# Mutating a minibinder against TrbB

The target is TrbB, the type-F conjugative transfer system pilin assembly thiol-disulfide isomerase from Enterobacteriaceae.

Target sequence: MDGLRLPESNTPPSPGLSEKTSPVWYPLSDGRRVDLQDWKLVLFMQSTCQYCRQFAPVLKSLSQQSGLSVFPVSLDGKGDVEFPDVLPATPDVMVEFFQSGVPVATPTTFLTNVNTMETWPLLQGAAEAGEVRKRLDDVFRMTLDRQAGKSLQAHSQE

Starting binder sequence: MNLNLSKSEKIAAYREMTRKMFKIFRRIRSSSAEEDEGEEYSEEDLRILRRLNIRLFFWFLRNN

Predicted complex (target, then binder):
Amino acid sequence: MDGLRLPESNTPPSPGLSEKTSPVWYPLSDGRRVDLQDWKLVLFMQSTCQYCRQFAPVLKSLSQQSGLSVFPVSLDGKGDVEFPDVLPATPDVMVEFFQSGVPVATPTTFLTNVNTMETWPLLQGAAEAGEVRKRLDDVFRMTLDRQAGKSLQAHSQE
Amino acid sequence: MNLNLSKSEKIAAYREMTRKMFKIFRRIRSSSAEEDEGEEYSEEDLRILRRLNIRLFFWFLRNN
């Protein structure tokens, strides 16, 4: 990324003009839907973890089928066959995701809104595709319910 | 110049950017300190740095 030079007197410049194009709709069991352009999966993993190796192909396949991108964060700095290119597990990232009380373990998967910076625990440990899809449905519905609750509080409509 | 980067190049750029942010922040703190004994960052400085690093992380997710 050649455009990330920081100004000396300011916070980092706003990220590039990420244009939100046509939505990528993901239907939920209750008839609602979410736009996957707002959401990414963050997978905490390490190369020496057997459950990570077991889970990686499950999550990779789900990502390819749904369009929900997966960003692996590696505690040992190394990738695996399914996720060779990994992000570093810096202390700040670890605090951001695990300070809420989720045990630090691998694999651990979070669902994140990249526009609000909200993080939602999705899974701890390896799981089969059906369980991952059920958790996604559950958590996405929770995110929508929270949004609806905030809108009702902000707008005192009786 | 072609600015299309591979995923590994984008990750390397991200790592370099986080390192540069740390250096810049330390330099700003040093210019405001006249004489110190090798003191670490203040709590406020660390809070600011953490916020910048987290914003960079989410920027990367949003743009990749």

Nothing here is measured: every structure and every effect on binding is a model's prediction.

1. L61R is predicted to leave the binder holding the target far less tightly. In the starting design, L61 on helix 2 rests against target F71 and V114 and makes a backbone hydrogen bond to target K40. With arginine there, the binder cannot be placed reliably, probably because a long, charged side chain suits this nonpolar patch poorly. The starting design remains the current lead.

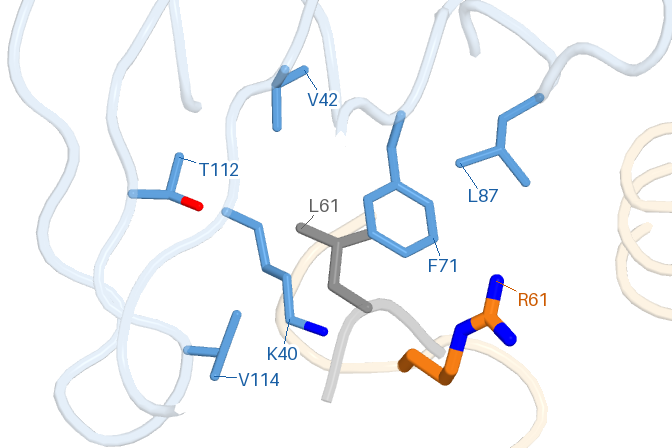
L61R, laid onto the earlier design's pose, with the old side chain in gray, the new one in orange and target residues including K40, F71 and V114 in blue. These views use one predicted model apiece and draw its polar contacts as dashes; only those that persist from model to model count as bonds in the text.

2. Checked in silico, K7N with F60L looks like a large downgrade. K7 on helix 1 lies against target D85, and F60 on helix 2 against target F71 and L87. The variant has no dependable binding position and is dropped. Losing the aromatic ring may matter, as may losing a positive charge beside an aspartate, but the two cannot be separated here.

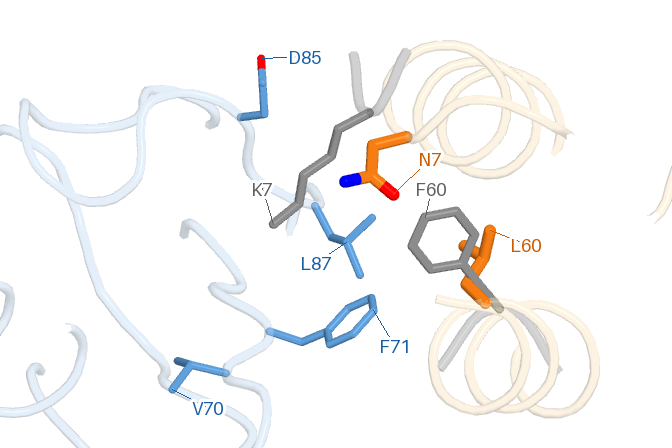
K7N and F60L with target V70, F71, D85 and L87.

3. The K20D, L46Q variant is predicted to engage the target more strongly than the current lead. Neither position 20 on helix 1 nor position 46 on helix 2 touches the target consistently, before or after. Elsewhere, binder R50 gains contact with target V95, and binder R62 trades a hydrogen bond to the backbone of target V114 for one to N115. The benefit seems indirect, and both mutations are carried forward.

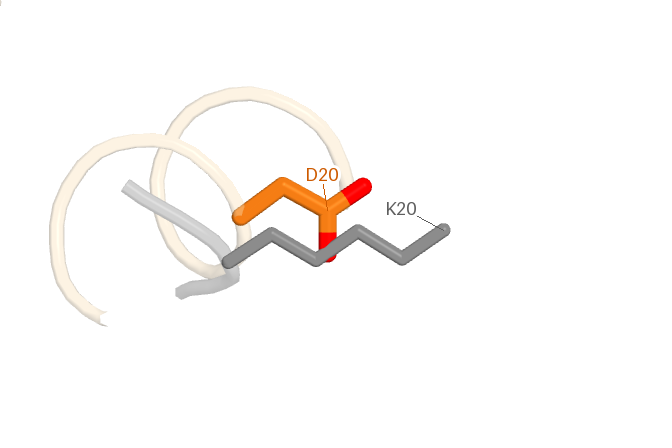
K20D, with no target residue near enough to draw.

4. In the F60M variant, the modelled association with the target is weaker than in the current lead. Methionine still meets target F71 and L87, and binder F57 even gains contact with that leucine. A flat, rigid ring probably fits these partners better than a flexible chain does, so being hydrophobic may not be enough. F60 stays.

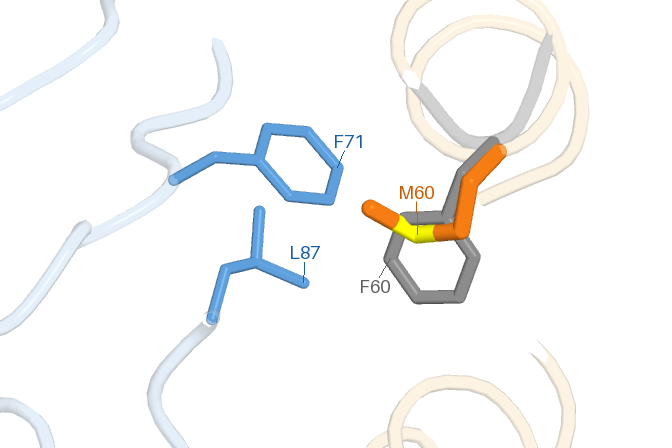
F60M with target F71 and L87.

5. With S8Y and I54G, the binder is expected to bind far less tightly. S8 on helix 1 only grazes target D85, whereas I54 on helix 2 sits against target D92, V93 and E96. No trustworthy complex emerges for the variant. Glycine removes a packing side chain and tends to loosen helices, making it the likelier cause, though the bulky tyrosine may contribute. Neither is kept.

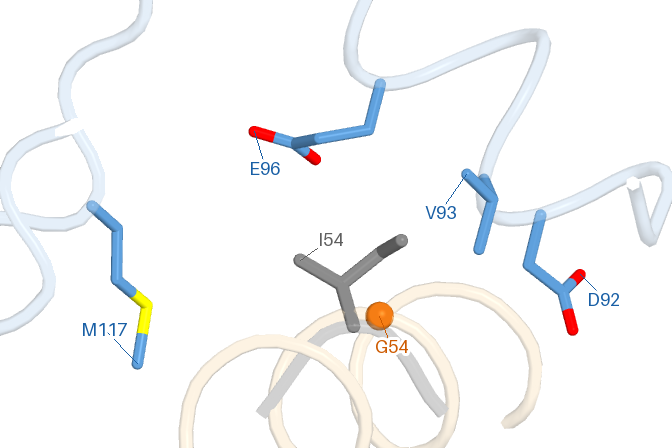
I54G with target D92, V93, E96 and M117.

6. T18V is predicted to leave the binder gripping the target more tightly. Neither side chain at this helix 1 position makes a lasting target contact in this comparison, so contacts do not explain the gain. Valine swaps threonine's hydroxyl for a methyl group, which might suit a partly buried site. This variant becomes the current lead.

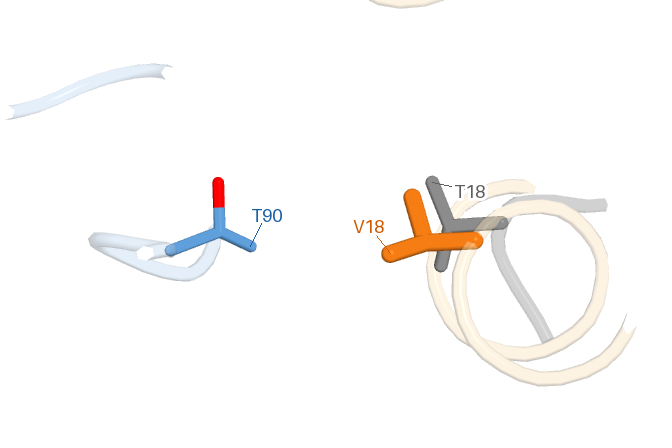
T18V with target T90.

7. Checked computationally, F22Y with N53V looks like an upgrade. F22 on helix 1 has no persistent target contact, but Y22 lies against target T90, P91 and D92, hydrogen bonding to both the backbone and the side chain of that aspartate. On helix 2, V53 still touches target D92 but loses the hydrogen bond N53 makes to it. Binder R15 also gains a hydrogen bond to the backbone of target V86. The tyrosine appears to take over the asparagine's polar role, and both mutations join the current lead.

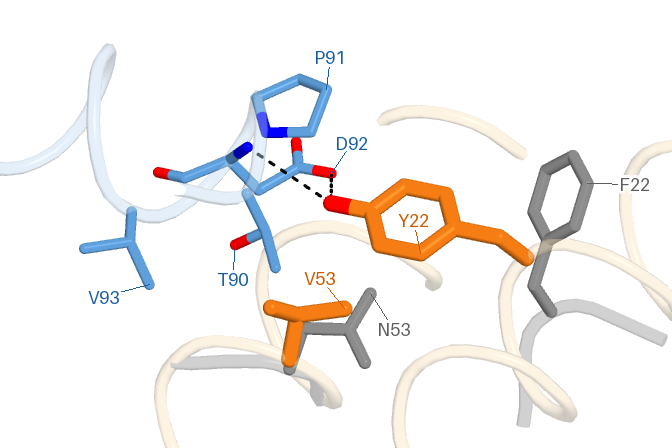
F22Y and N53V with target T90, P91, D92 and V93.

8. The L61R, R62F variant is predicted to engage the target far less strongly than the current lead. At the end of helix 2, L61 contacts target K40, F71 and V114, and R62 also leans on that valine. The variant finds no convincing placement and is discarded. L61R alone has a similar effect in variant 1, so it could account for the loss without R62F.

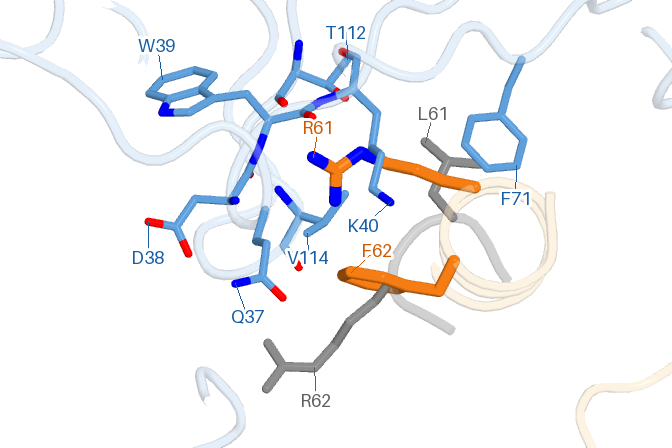
L61R and R62F, laid onto the earlier pose, with target residues including K40, F71 and V114.

9. In the R15K, I24D variant, computed binding is about as strong as in the current lead. Both positions are on helix 1. Lysine preserves R15's contact with target P88 but not its hydrogen bond to the backbone of target V86, suggesting that this bond adds little. Position 24 has no regular target partner either way. The current lead stands.

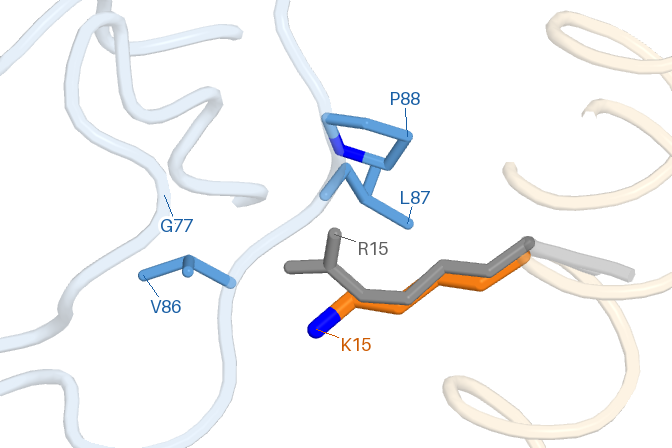
R15K with target G77, V86, L87 and P88.

10. With S8A and I24D, the binder is expected to bind about as tightly. Alanine, like serine, only brushes target D85, and position 24 still lacks a stable contact. Binder N64 loses touch with target F71 at no evident cost, so this terminal contact seems dispensable. Neither mutation is adopted.

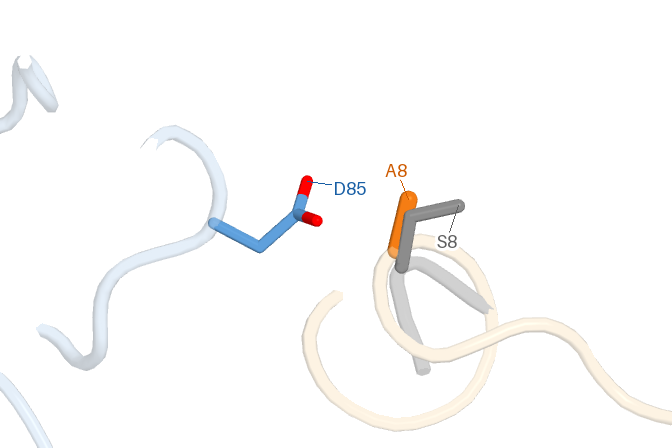
S8A with target D85.

11. M21I with I24D is predicted to leave binding about the same. Neither helix 1 position holds a target contact before or after, which fits the neutral result. All three pairings suggest that position 24 tolerates a negative charge. The current lead is unchanged.

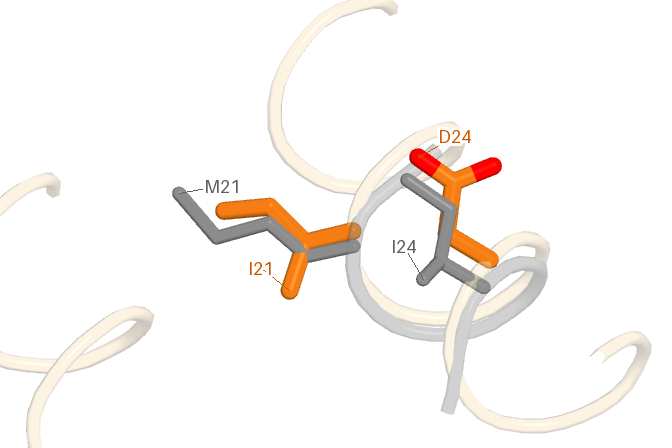
M21I and I24D, with no target residue close enough to show.

12. Checked in silico, F60E with R62Y looks like a severe downgrade. The mutations replace the ring that meets target F71 and L87 and the arginine that meets target V114, leaving the binder's position uncertain. A carboxylate against nonpolar residues is the likely problem, since even methionine falls short at position 60, but R62Y is not tested alone. Both are set aside.

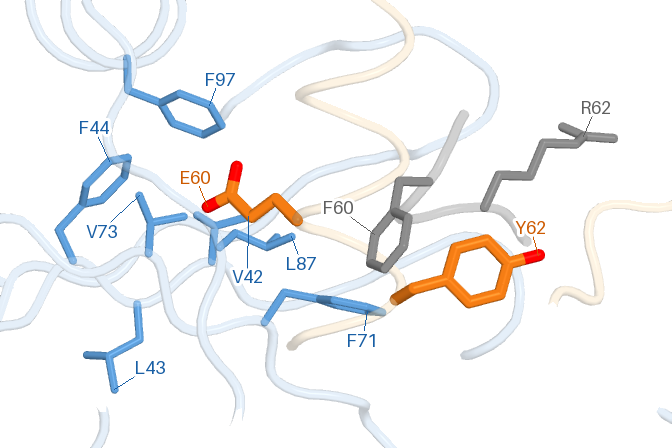
F60E and R62Y, laid onto the earlier pose, with target residues including F71, V73 and L87.

13. The Y22H, R55Q variant is predicted to engage the target less strongly than the current lead. Histidine only skims target D92, giving up the tyrosine's hydrogen bonds and its contacts with target T90 and P91. Binder R15 also loses its hydrogen bond to target V86. On helix 2, Q55 touches target M117 as R55 does, so histidine's shorter reach is the more plausible cause. Y22 and R55 stay.

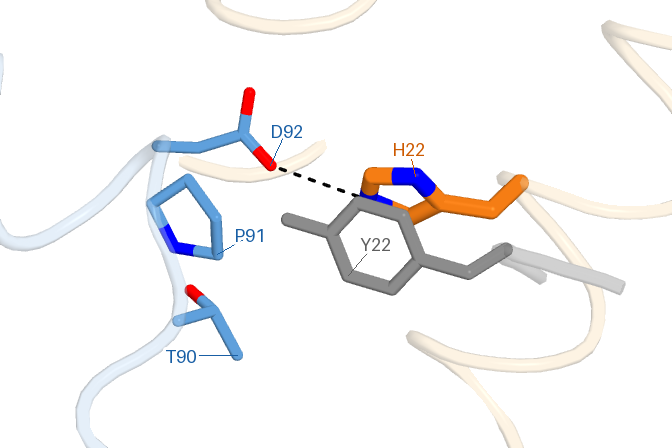
Y22H with target T90, P91 and D92.

14. In the Y22F variant, modelled binding is weaker than in the current lead. Without the hydroxyl, the ring loses its hydrogen bonds and its seat on target T90 and P91, and hardly reaches target D92. Binder R50 also loses contact with target V95. Because V53 remains, this reversal isolates the hydroxyl, which apparently anchors the ring against the target. Y22 is retained.

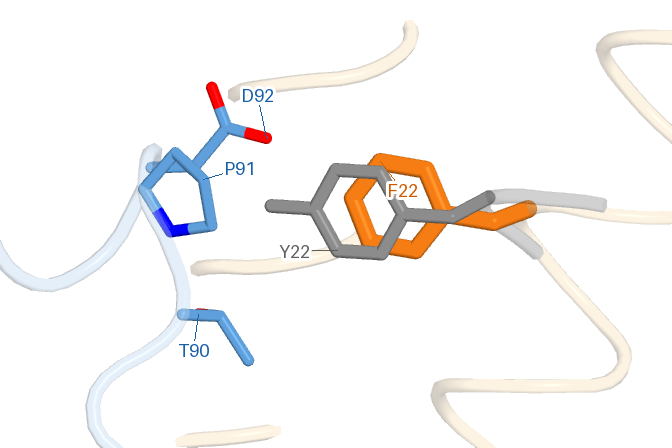
Y22F with target T90, P91 and D92.

15. With R50G and L61Q, the binder is expected to bind far less tightly. R50 on helix 2 forms a salt bridge with target D92 and touches target V95, while L61 meets target K40, F71 and V114. The variant yields no reliable complex and is dropped. The missing salt bridge, a glycine within the helix and a polar group at position 61 could each contribute.

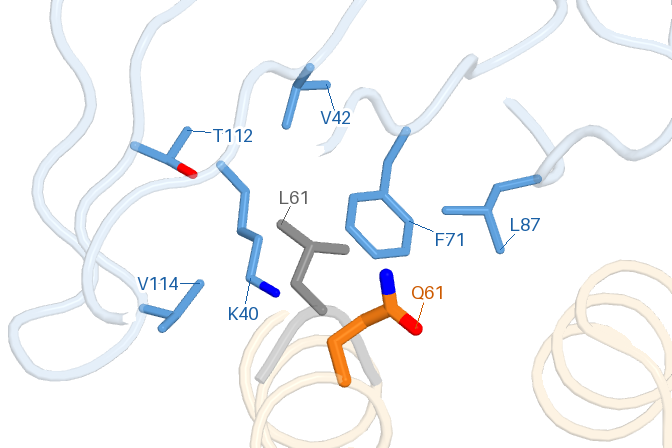
L61Q, laid onto the earlier pose, with target residues including K40, F71 and V114.

16. R55K with F57D is predicted to leave the binder holding the target much less tightly. F57 on helix 2 nestles among target V42, V73, V93 and F97, and R55 lies against target M117. The variant's placement is unresolved. Lysine keeps arginine's charge, whereas aspartate brings a charge into a hydrophobic pocket, so F57D probably does most of the harm. Neither is carried forward.

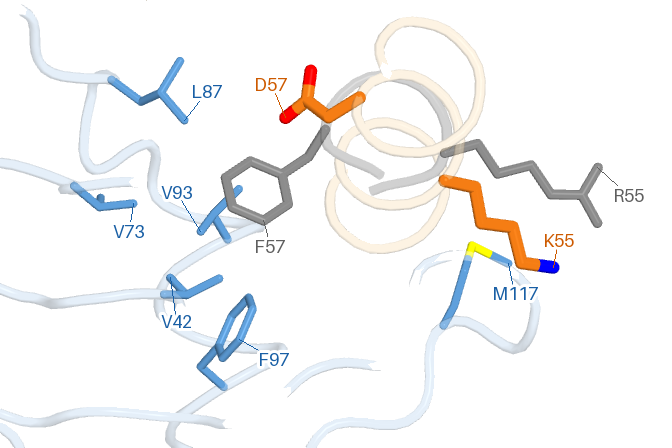
R55K and F57D, laid onto the earlier pose, with target residues including V42, V73, F97 and M117.

17. Checked computationally, F57M with R62M looks like a large downgrade. Methionines replace the ring among target V42, V73, V93 and F97 and the arginine beside target V114, and no well-defined binding mode results. The pocket may need phenylalanine's size and shape as well as its nonpolar character, although R62M may share responsibility. The current lead stands.

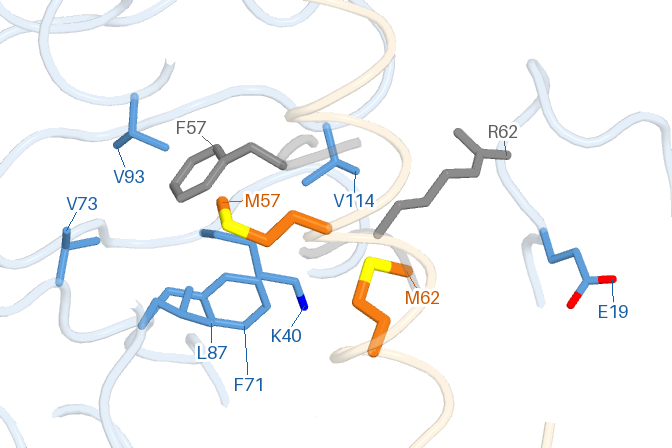
F57M and R62M with target residues including F71, V73, V93 and V114.

The best design overall is variant 7, which carries T18V, K20D, F22Y, L46Q and N53V. It is predicted to bind far better than the starting design, and its interface is modelled with confidence.

Final binder sequence: MNLNLSKSEKIAAYREMVRDMYKIFRRIRSSSAEEDEGEEYSEEDQRILRRLVIRLFFWFLRNN

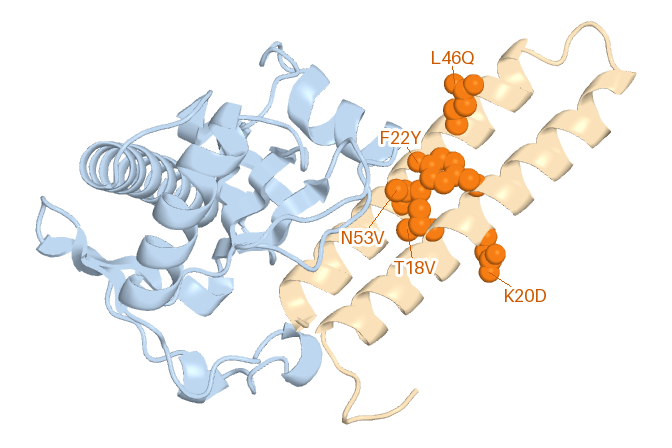
The whole final complex, with the target in pale blue, the binder in pale orange and side chains that differ from the start as orange spheres.

The predictions favor a binder with a hydrophobic face on helix 2: phenylalanine at 57 among target V42, V73, V93 and F97, phenylalanine at 60 against target F71 and L87, leucine at 61 against target F71 and V114, and isoleucine at 54 beside target V93. Single mutations support the choices at 60 and 61, while those at 54 and 57 rest on paired mutations. On helix 1, I11 and Y14 cover the target loop from D85 to P88, though neither is varied.

Around target D92, the predictions favor a hydrogen-bonding tyrosine at binder position 22, and probably a salt-bridging arginine at 50. They also prefer valine to threonine at 18, which touches target T90 in the final complex. Binder positions 8, 15, 21 and 24 appear to allow some change. The changes to avoid are charged or polar side chains on the hydrophobic face, glycine at the contact positions of helix 2, loss of the rings at 57 and 60, and loss of the hydroxyl at 22.